A tyrosine on one of the target's helices, met by three antibody side chains at once, was the most distinctive residue of the site. The target was an HTH luxR-type domain-containing protein from Bacillota, possibly a single domain of it, and the binder was an antibody Fv. All structures and binding effects were computed, and only experiments could confirm them.

Target sequence: MSTYRPEKILDRLTPREIELLQKLVQSQSMKELAKELYISERTLYNHLTNIYSKLDASNLIEAYNKAMELGYINPVM

Starting Fv: VH: QVQLQESGPGLVAPSQSLSITCTVSGFSLTDYGVNWVRQPPGKGLEWLGMIRKGGSTAYNSALKSRLSISKDNSKSQVFLKMNSLHTDDTARYYCARNEGPSLDYWGQGTTVTVSS VL: DIVLTQSPASLSASVGETVTITCRASGNIIDVLAWYQQKQGKSPQLLVYYASNLADGVPSRFSGSGSGTQYSLKINSLQPDDFGSYYCQHSLSTSTFGGGTKLEIK

Predicted starting complex, target first:
């Protein structure tokens, strides 16, 4: 039957995950952002993995767009 | 043990359709997306598209009108279909697993020749 | 669409030398860049992800660097097993590969 579920329930993004996603799309480097946030690159990538899972996204721009559609992020960015 | 294996028709005539199956093991298609990449003889890699763990797809914009990617999670299979084949669609076709934005495991690839 | 331009297209070098391959993006890709090695007749293998992180099992003589629009793969002390083709890839939105760099033994 269908493998797509249009009503898939997504866990909410945390305030930290929202902040991270907003900062990443404005950044020149993930490495520098990790330093700015005082977290390891591994921790940053783990946050991105969780964000991608919660939004059913496979890249940063897709995740950002889905976060805007769901109302987590203002569209003026 | 993560593995991906492509299976395709080998030889196909122009104007017909190509169907390739990627069979995966060692991970669930509900946890990882899969990408399709091709490589014409002696040339570079070309990204074709992907199917996400949730079942949505994305495609190379230049080829989108001819491509369809689908999957069957219970059979651990991902399917590539390409319509209206040309001789320049001759290539080795790979499937590869997403790990974040990167492709960490690749199949061996299957060669498809489009010839009259 | 962001285009990746790899240079050089081909490179000859001797075992023991150090080489650098570059990948220039037509727009900012925020370190969302990977490097792959493909030996003749084989599938590509991931070397570097997020511009500078080595994939598991990759020797430390490989290193990735760069940010924004300029990225590099450096191979120190070339070994016979390192000869082959190298590709960069971005996955910021959809995905695109660079044109490749063929590394040949001199």

Numbering ran sequentially along each chain, following no antibody scheme.

The first candidate carried VL T94->S in CDR-L3, where the threonine only grazed target N59. Predicted binding was essentially unchanged. Serine grazed the same residue, suggesting that the methyl group did little. The starting design remained the baseline.

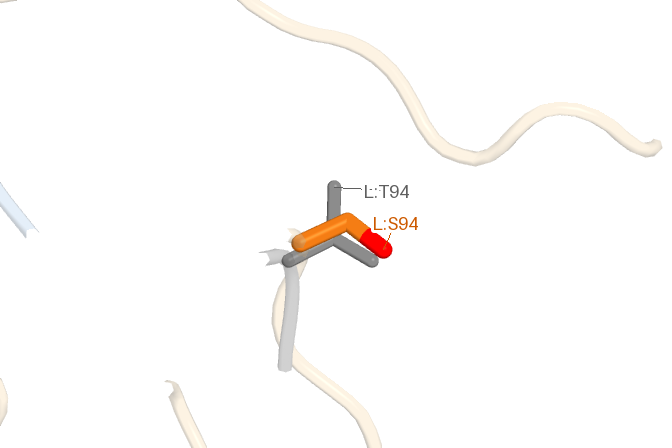
VL T94->S, with the old side chain gray and the new one orange; target residues, blue in close-ups, were too distant to be drawn here. In every panel, a dashed line is a polar contact in that particular model; some don't hold up in repeat predictions, and the text doesn't count them.

VL N28->Q and VL I30->Y were made together in CDR-L1. The asparagine had hydrogen-bonded to the backbone of target S27 and rested on target Q28, while the isoleucine lay against target V25 and S27. Predicted binding was sharply reduced, and no reliable pose emerged. The tyrosine may have been too bulky, but the pair could not separate the two effects.

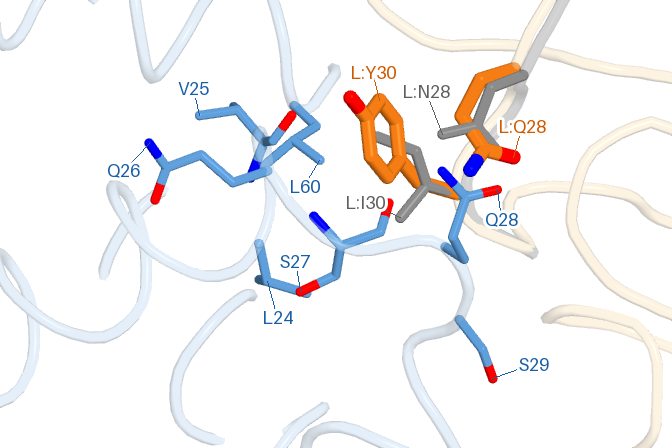
VL N28->Q and I30->Y, laid onto the earlier pose, with target L24 through S29 and L60.

Another pair combined VL D31->Y with VL S93->K. The aspartate had hydrogen-bonded to target S29 and the backbone of target M30 and K31. The serine had touched target I61 and bonded through its backbone to target N59. The pair was computed to be unfavorable and left the pose uncertain. A ring in place of a small backbone-binding carboxylate was one possible cause, though the lysine could also have contributed.

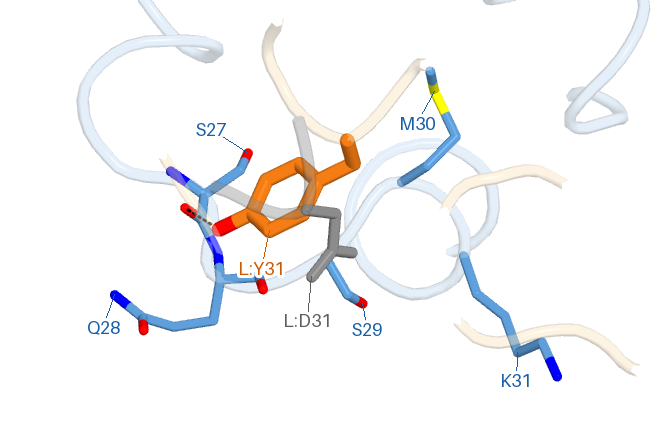
VL D31->Y beside target S27 through K31.

VL D31->A removed that same carboxylate and its hydrogen bonds, this time as a lone edit. Predicted binding stayed about level, and the edit was not kept. Alanine touched target S29 in a shifted pose. VH R52 lost its salt bridge to target E62, while VH E99 gained one to target R42 and VH P101 met target Y45. The new contacts may have offset the losses.

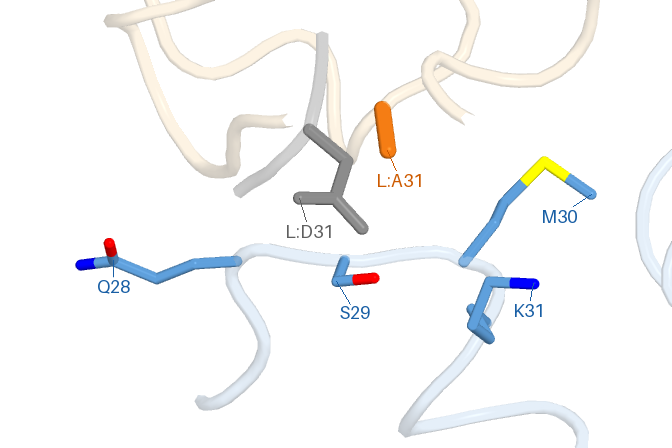
VL D31->A with target Q28, S29, M30 and K31.

In CDR-H2, VH K53->Q replaced a lysine that touched and hydrogen-bonded to target S53. The edit was computed to be roughly neutral. Glutamine only brushed target Y52, S53, D56 and A57, so the lysine's bond appeared dispensable, as polar contacts that compete with water often are.

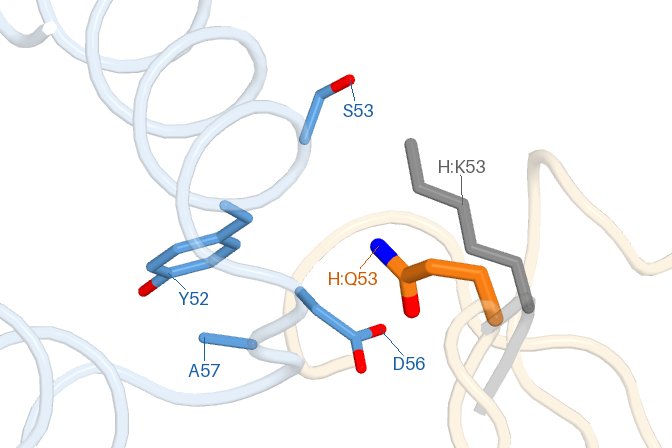
VH K53->Q near target Y52, S53, D56 and A57.

VH R52->I came together with VL Y50->E. The arginine had lain along target A57, hydrogen-bonded to target S58 and formed a salt bridge with target E62. The tyrosine had rested against target M30, Y45 and L48. Predicted binding was reduced, with no dependable pose. Losing the charge pair or putting a carboxylate against a hydrophobic patch could each have explained it.

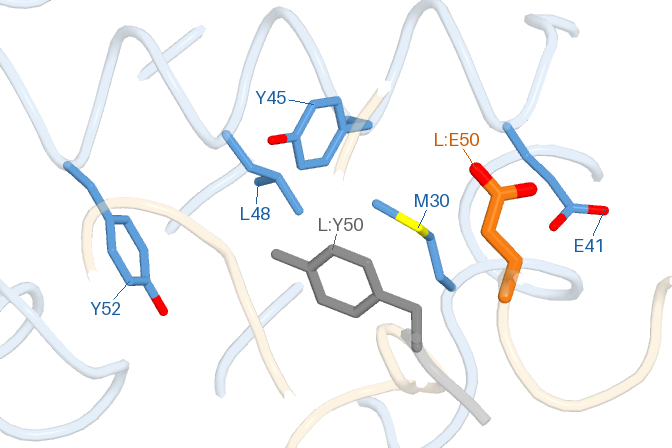
VL Y50->E facing target M30, E41, Y45, L48 and Y52.

VL I30->A shortened the isoleucine that contacted target V25 and S27. This was computed to be unfavorable, and the Fv could not be placed with confidence. A methyl group probably covered too little of this partly nonpolar surface.

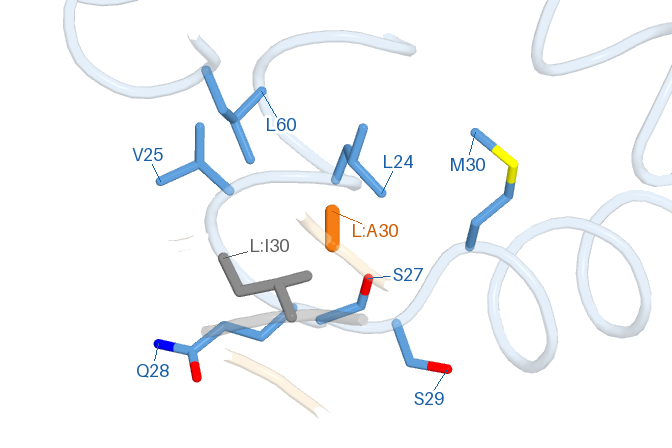
VL I30->A among target L24, V25, S27, M30 and L60.

The framework edit VL Y49->L replaced a ring that leaned on target Y45, the site's distinctive tyrosine. Predicted binding hardly moved. Leucine made no lasting contact with the target, which suggested that this aromatic contact was peripheral.

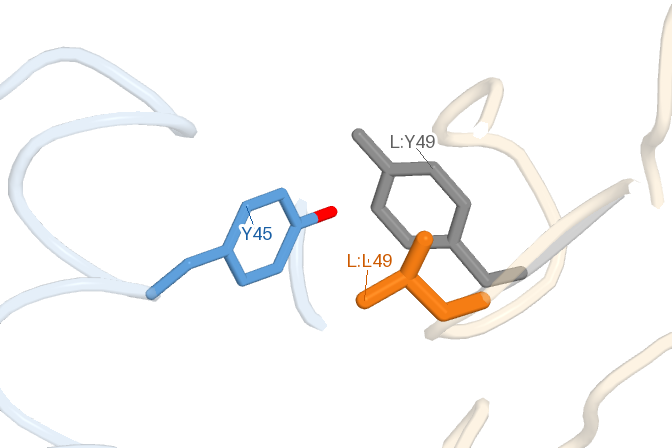
VL Y49->L next to target Y45.

VL V32->W enlarged a CDR-L1 valine that scarcely reached target M30. The candidate had reduced predicted binding and no trustworthy pose. The rigid indole probably needed more room than the interface offered.

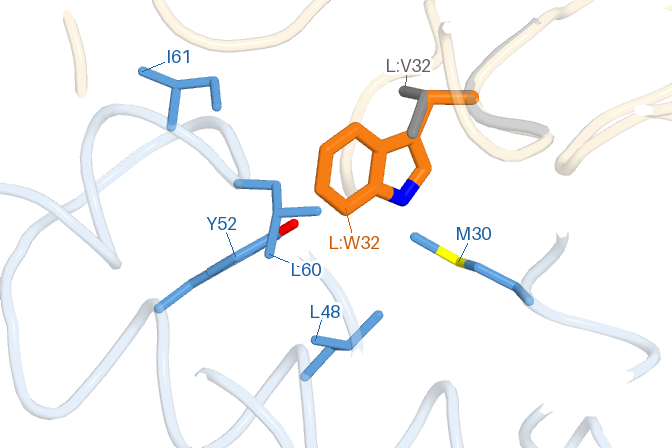
VL V32->W, laid onto the earlier pose, with target M30, L48, Y52, L60 and I61.

VL N28->Q was then made alone, lengthening the amide that bonded to the target S27 backbone and touched target Q28. Predicted binding was about unchanged. Glutamine kept the latter contact but lost the bond. As the pose shifted, VL S52 bonded to target K31 and VH R52 lost its salt bridge. The earlier large loss therefore pointed to VL I30->Y, alone or in combination.

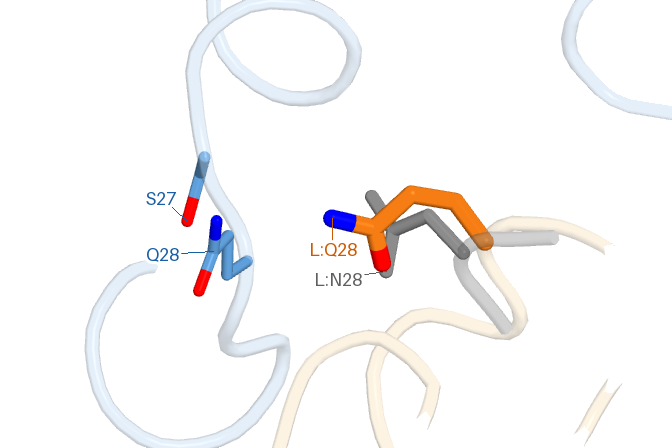
VL N28->Q with target S27 and Q28, the old binder laid onto the new pose.

VL D31->N exchanged the carboxylate bonded to target S29, M30 and K31 for a neutral amide of similar size. The edit was computed to be unfavorable, and no pose was well supported. Asparagine's donor group may have faced backbone NH groups that needed an acceptor. Lost charge alone was an insufficient explanation, since alanine had been tolerated.

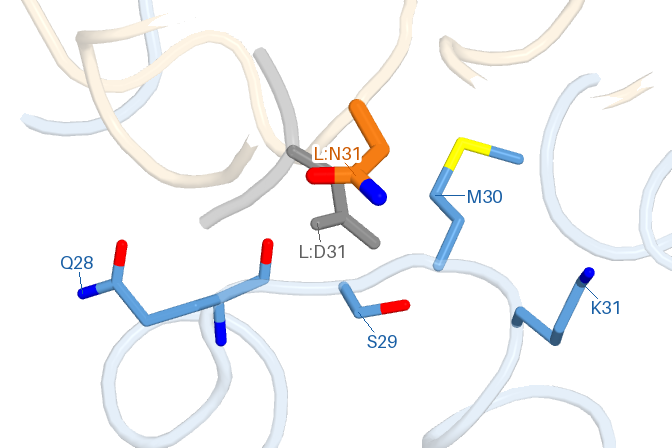
VL D31->N alongside target Q28, S29, M30 and K31.

In CDR-L3, VL L92->Y replaced a leucine that sat against target L60 and I61 and shared a backbone hydrogen bond with the latter. Predicted binding was improved, and this candidate replaced the starting design as the baseline. Tyrosine kept both nonpolar contacts and bonded backbone to backbone with both residues, so its broader ring may have seated the loop better. Elsewhere, VH P101 gained contact with target Y52, while VL D31 lost its bonds to target S29 and K31.

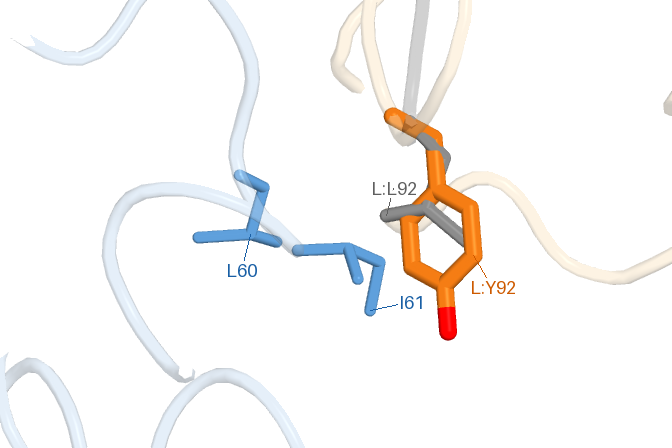
VL L92->Y against target L60 and I61.

On that baseline, VH K53->R was paired with VL S91->L. The lysine had bonded to target S53 and touched target D56, and the serine had shared a backbone hydrogen bond with target L60. The pair was computed to be strongly unfavorable and yielded no credible pose. Leucine might have distorted the CDR-L3 backbone pairing, but arginine was never tried alone and could not be excluded.

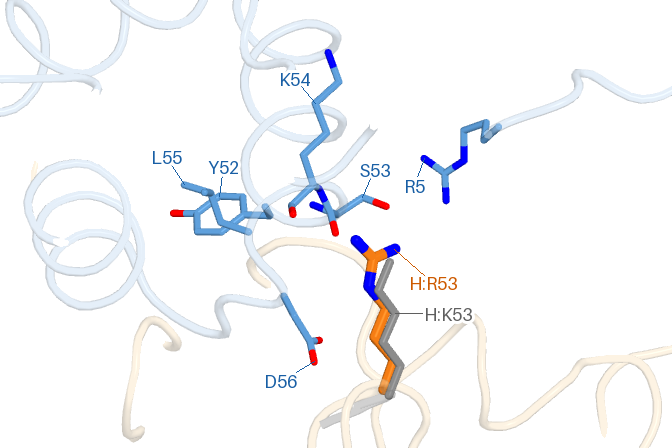
VH K53->R, laid onto the earlier pose, with target R5 and Y52 through D56.

VH G54->N added a side chain where glycine had bonded through its backbone to target D56. There was little change in predicted binding, and the baseline stood. Asparagine kept that bond and added both a side-chain bond and packing with the same aspartate. The contacts did not explain the lack of benefit.

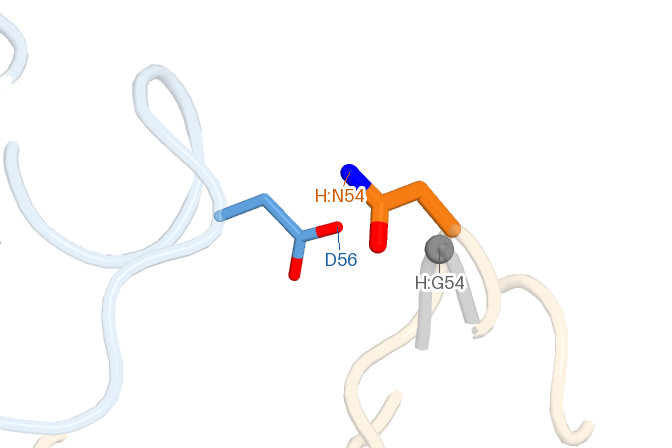
VH G54->N beside target D56.

VL V32->I added one carbon to the valine, which in this baseline rested on target L60. The edit was computed to be favorable and was carried forward. Isoleucine reached both target M30 and L60, apparently filling a small hydrophobic gap that tryptophan may have overfilled. VL N28 also regained its bond to the target S27 backbone, although some VH contacts were lost.

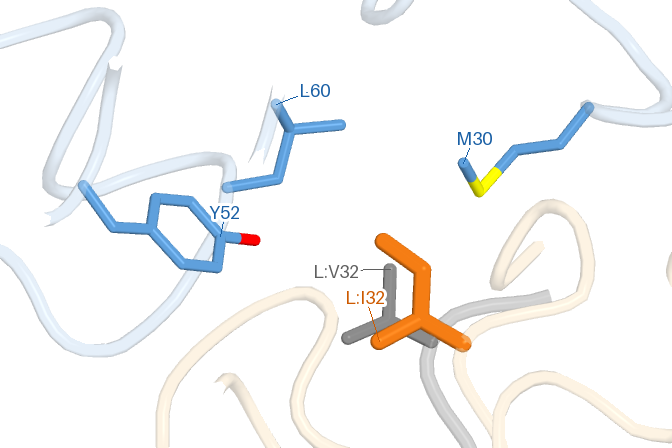
VL V32->I with target M30, Y52 and L60.

VL Y50->F took the hydroxyl off the CDR-L2 ring lying against target M30, Y45 and L48. Predicted binding was reduced, so tyrosine stayed. Phenylalanine kept those contacts and added target L44, but the bonds from VL N53 to target Y45 and from VL N28 to target S27 disappeared as new VH contacts formed. The hydroxyl may have helped indirectly, since it had shown no hydrogen bond to the target.

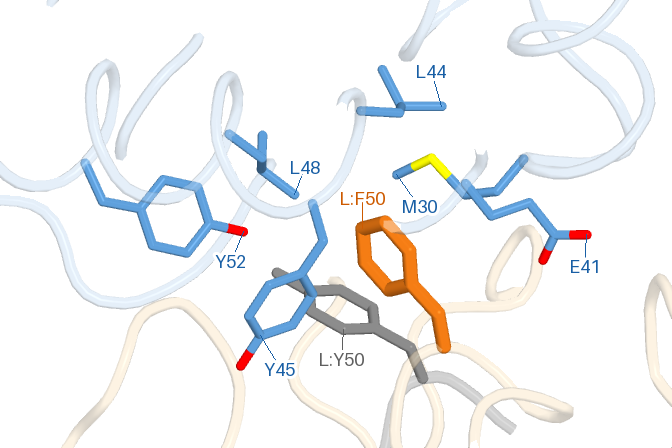
VL Y50->F amid target M30, E41, L44, Y45, L48 and Y52.

Nearby, VL N53->F replaced the asparagine that hydrogen-bonded to target Y45. The computed effect was close to neutral, and the edit was left out. The ring settled against target E41 and R42, perhaps trading a polar bond for packing of similar worth.

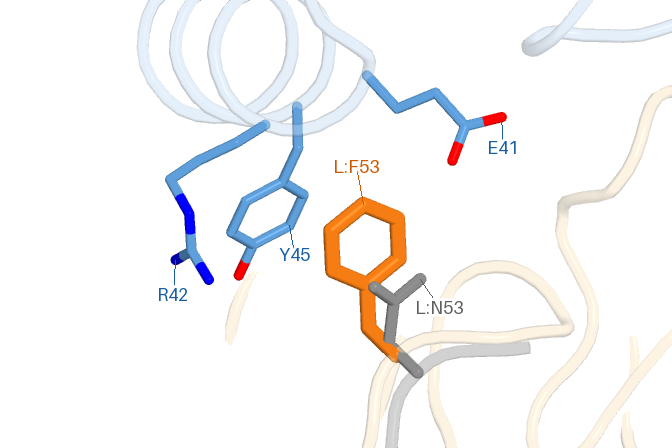
VL N53->F near target E41, R42 and Y45.

VH G54->K and VH G100->E gave side chains to two glycines. The first had bonded through its backbone to target D56, and the second, in CDR-H3, had made no consistent contact. Predicted binding was improved, and both edits were kept. Lysine lay along target D56 and bonded to the target S53 backbone, while glutamate rested against target Y52 and S58. Neither formed a salt bridge, so wider surface coverage was a plausible reason, though neither edit could be credited alone.

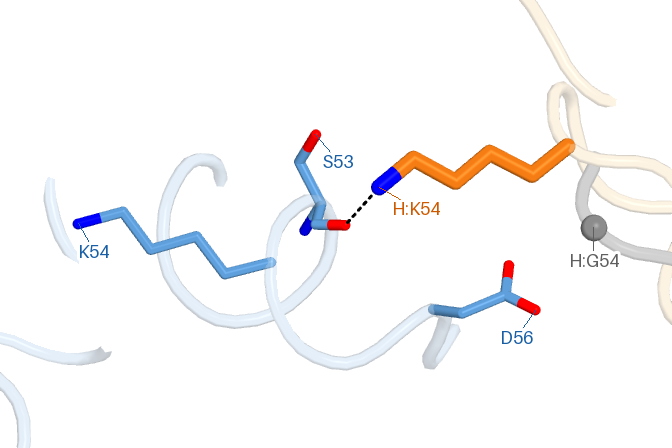
VH G54->K with target S53, K54 and D56.

That candidate was the best overall. It carried VL L92->Y, VL V32->I, VH G54->K and VH G100->E, and its predicted binding was greatly improved over the start, with a confidently modelled interface.

Final Fv: VH: QVQLQESGPGLVAPSQSLSITCTVSGFSLTDYGVNWVRQPPGKGLEWLGMIRKKGSTAYNSALKSRLSISKDNSKSQVFLKMNSLHTDDTARYYCARNEEPSLDYWGQGTTVTVSS VL: DIVLTQSPASLSASVGETVTITCRASGNIIDILAWYQQKQGKSPQLLVYYASNLADGVPSRFSGSGSGTQYSLKINSLQPDDFGSYYCQHSYSTSTFGGGTKLEIK

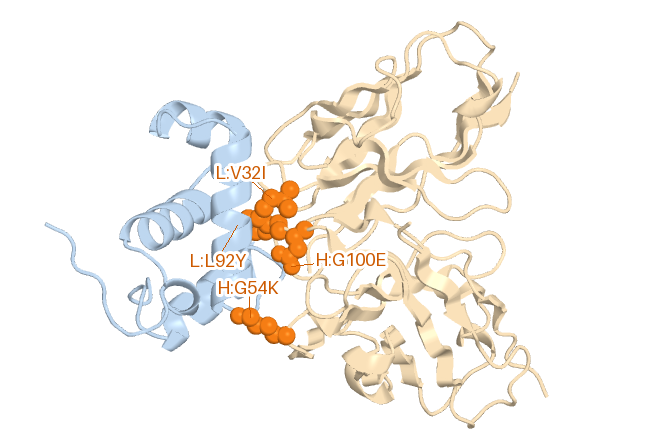
The whole final complex, with the target pale blue, the binder pale orange and the side chains that differ from the start as orange spheres.

Taken together, the predictions favored closely fitted hydrophobic cover over target M30, L60 and I61. That meant tyrosine at VL 92 with its backbone pairing intact, isoleucine at VL 30 and VL 32, and tyrosine over phenylalanine at VL 50, beside target Y45. Around this core, the best model kept VL D31 against the backbone of target M30 and K31 and VH R52 paired with target E62, although shifted poses could do without them. Lysine at VH 54 and glutamate at VH 100 were favored as a pair, covering the stretch from target Y52 to S58.

The single edits at VL 28, 49, 53 and 94, glutamine at VH 53 and asparagine at VH 54 made little predicted difference. The predictions disfavored alanine at VL 30, tryptophan at VL 32 and asparagine at VL 31. They also disfavored pairs of edits that put bulk at VL 30, 31 or 91, or that removed VH R52 while placing an acid at VL 50.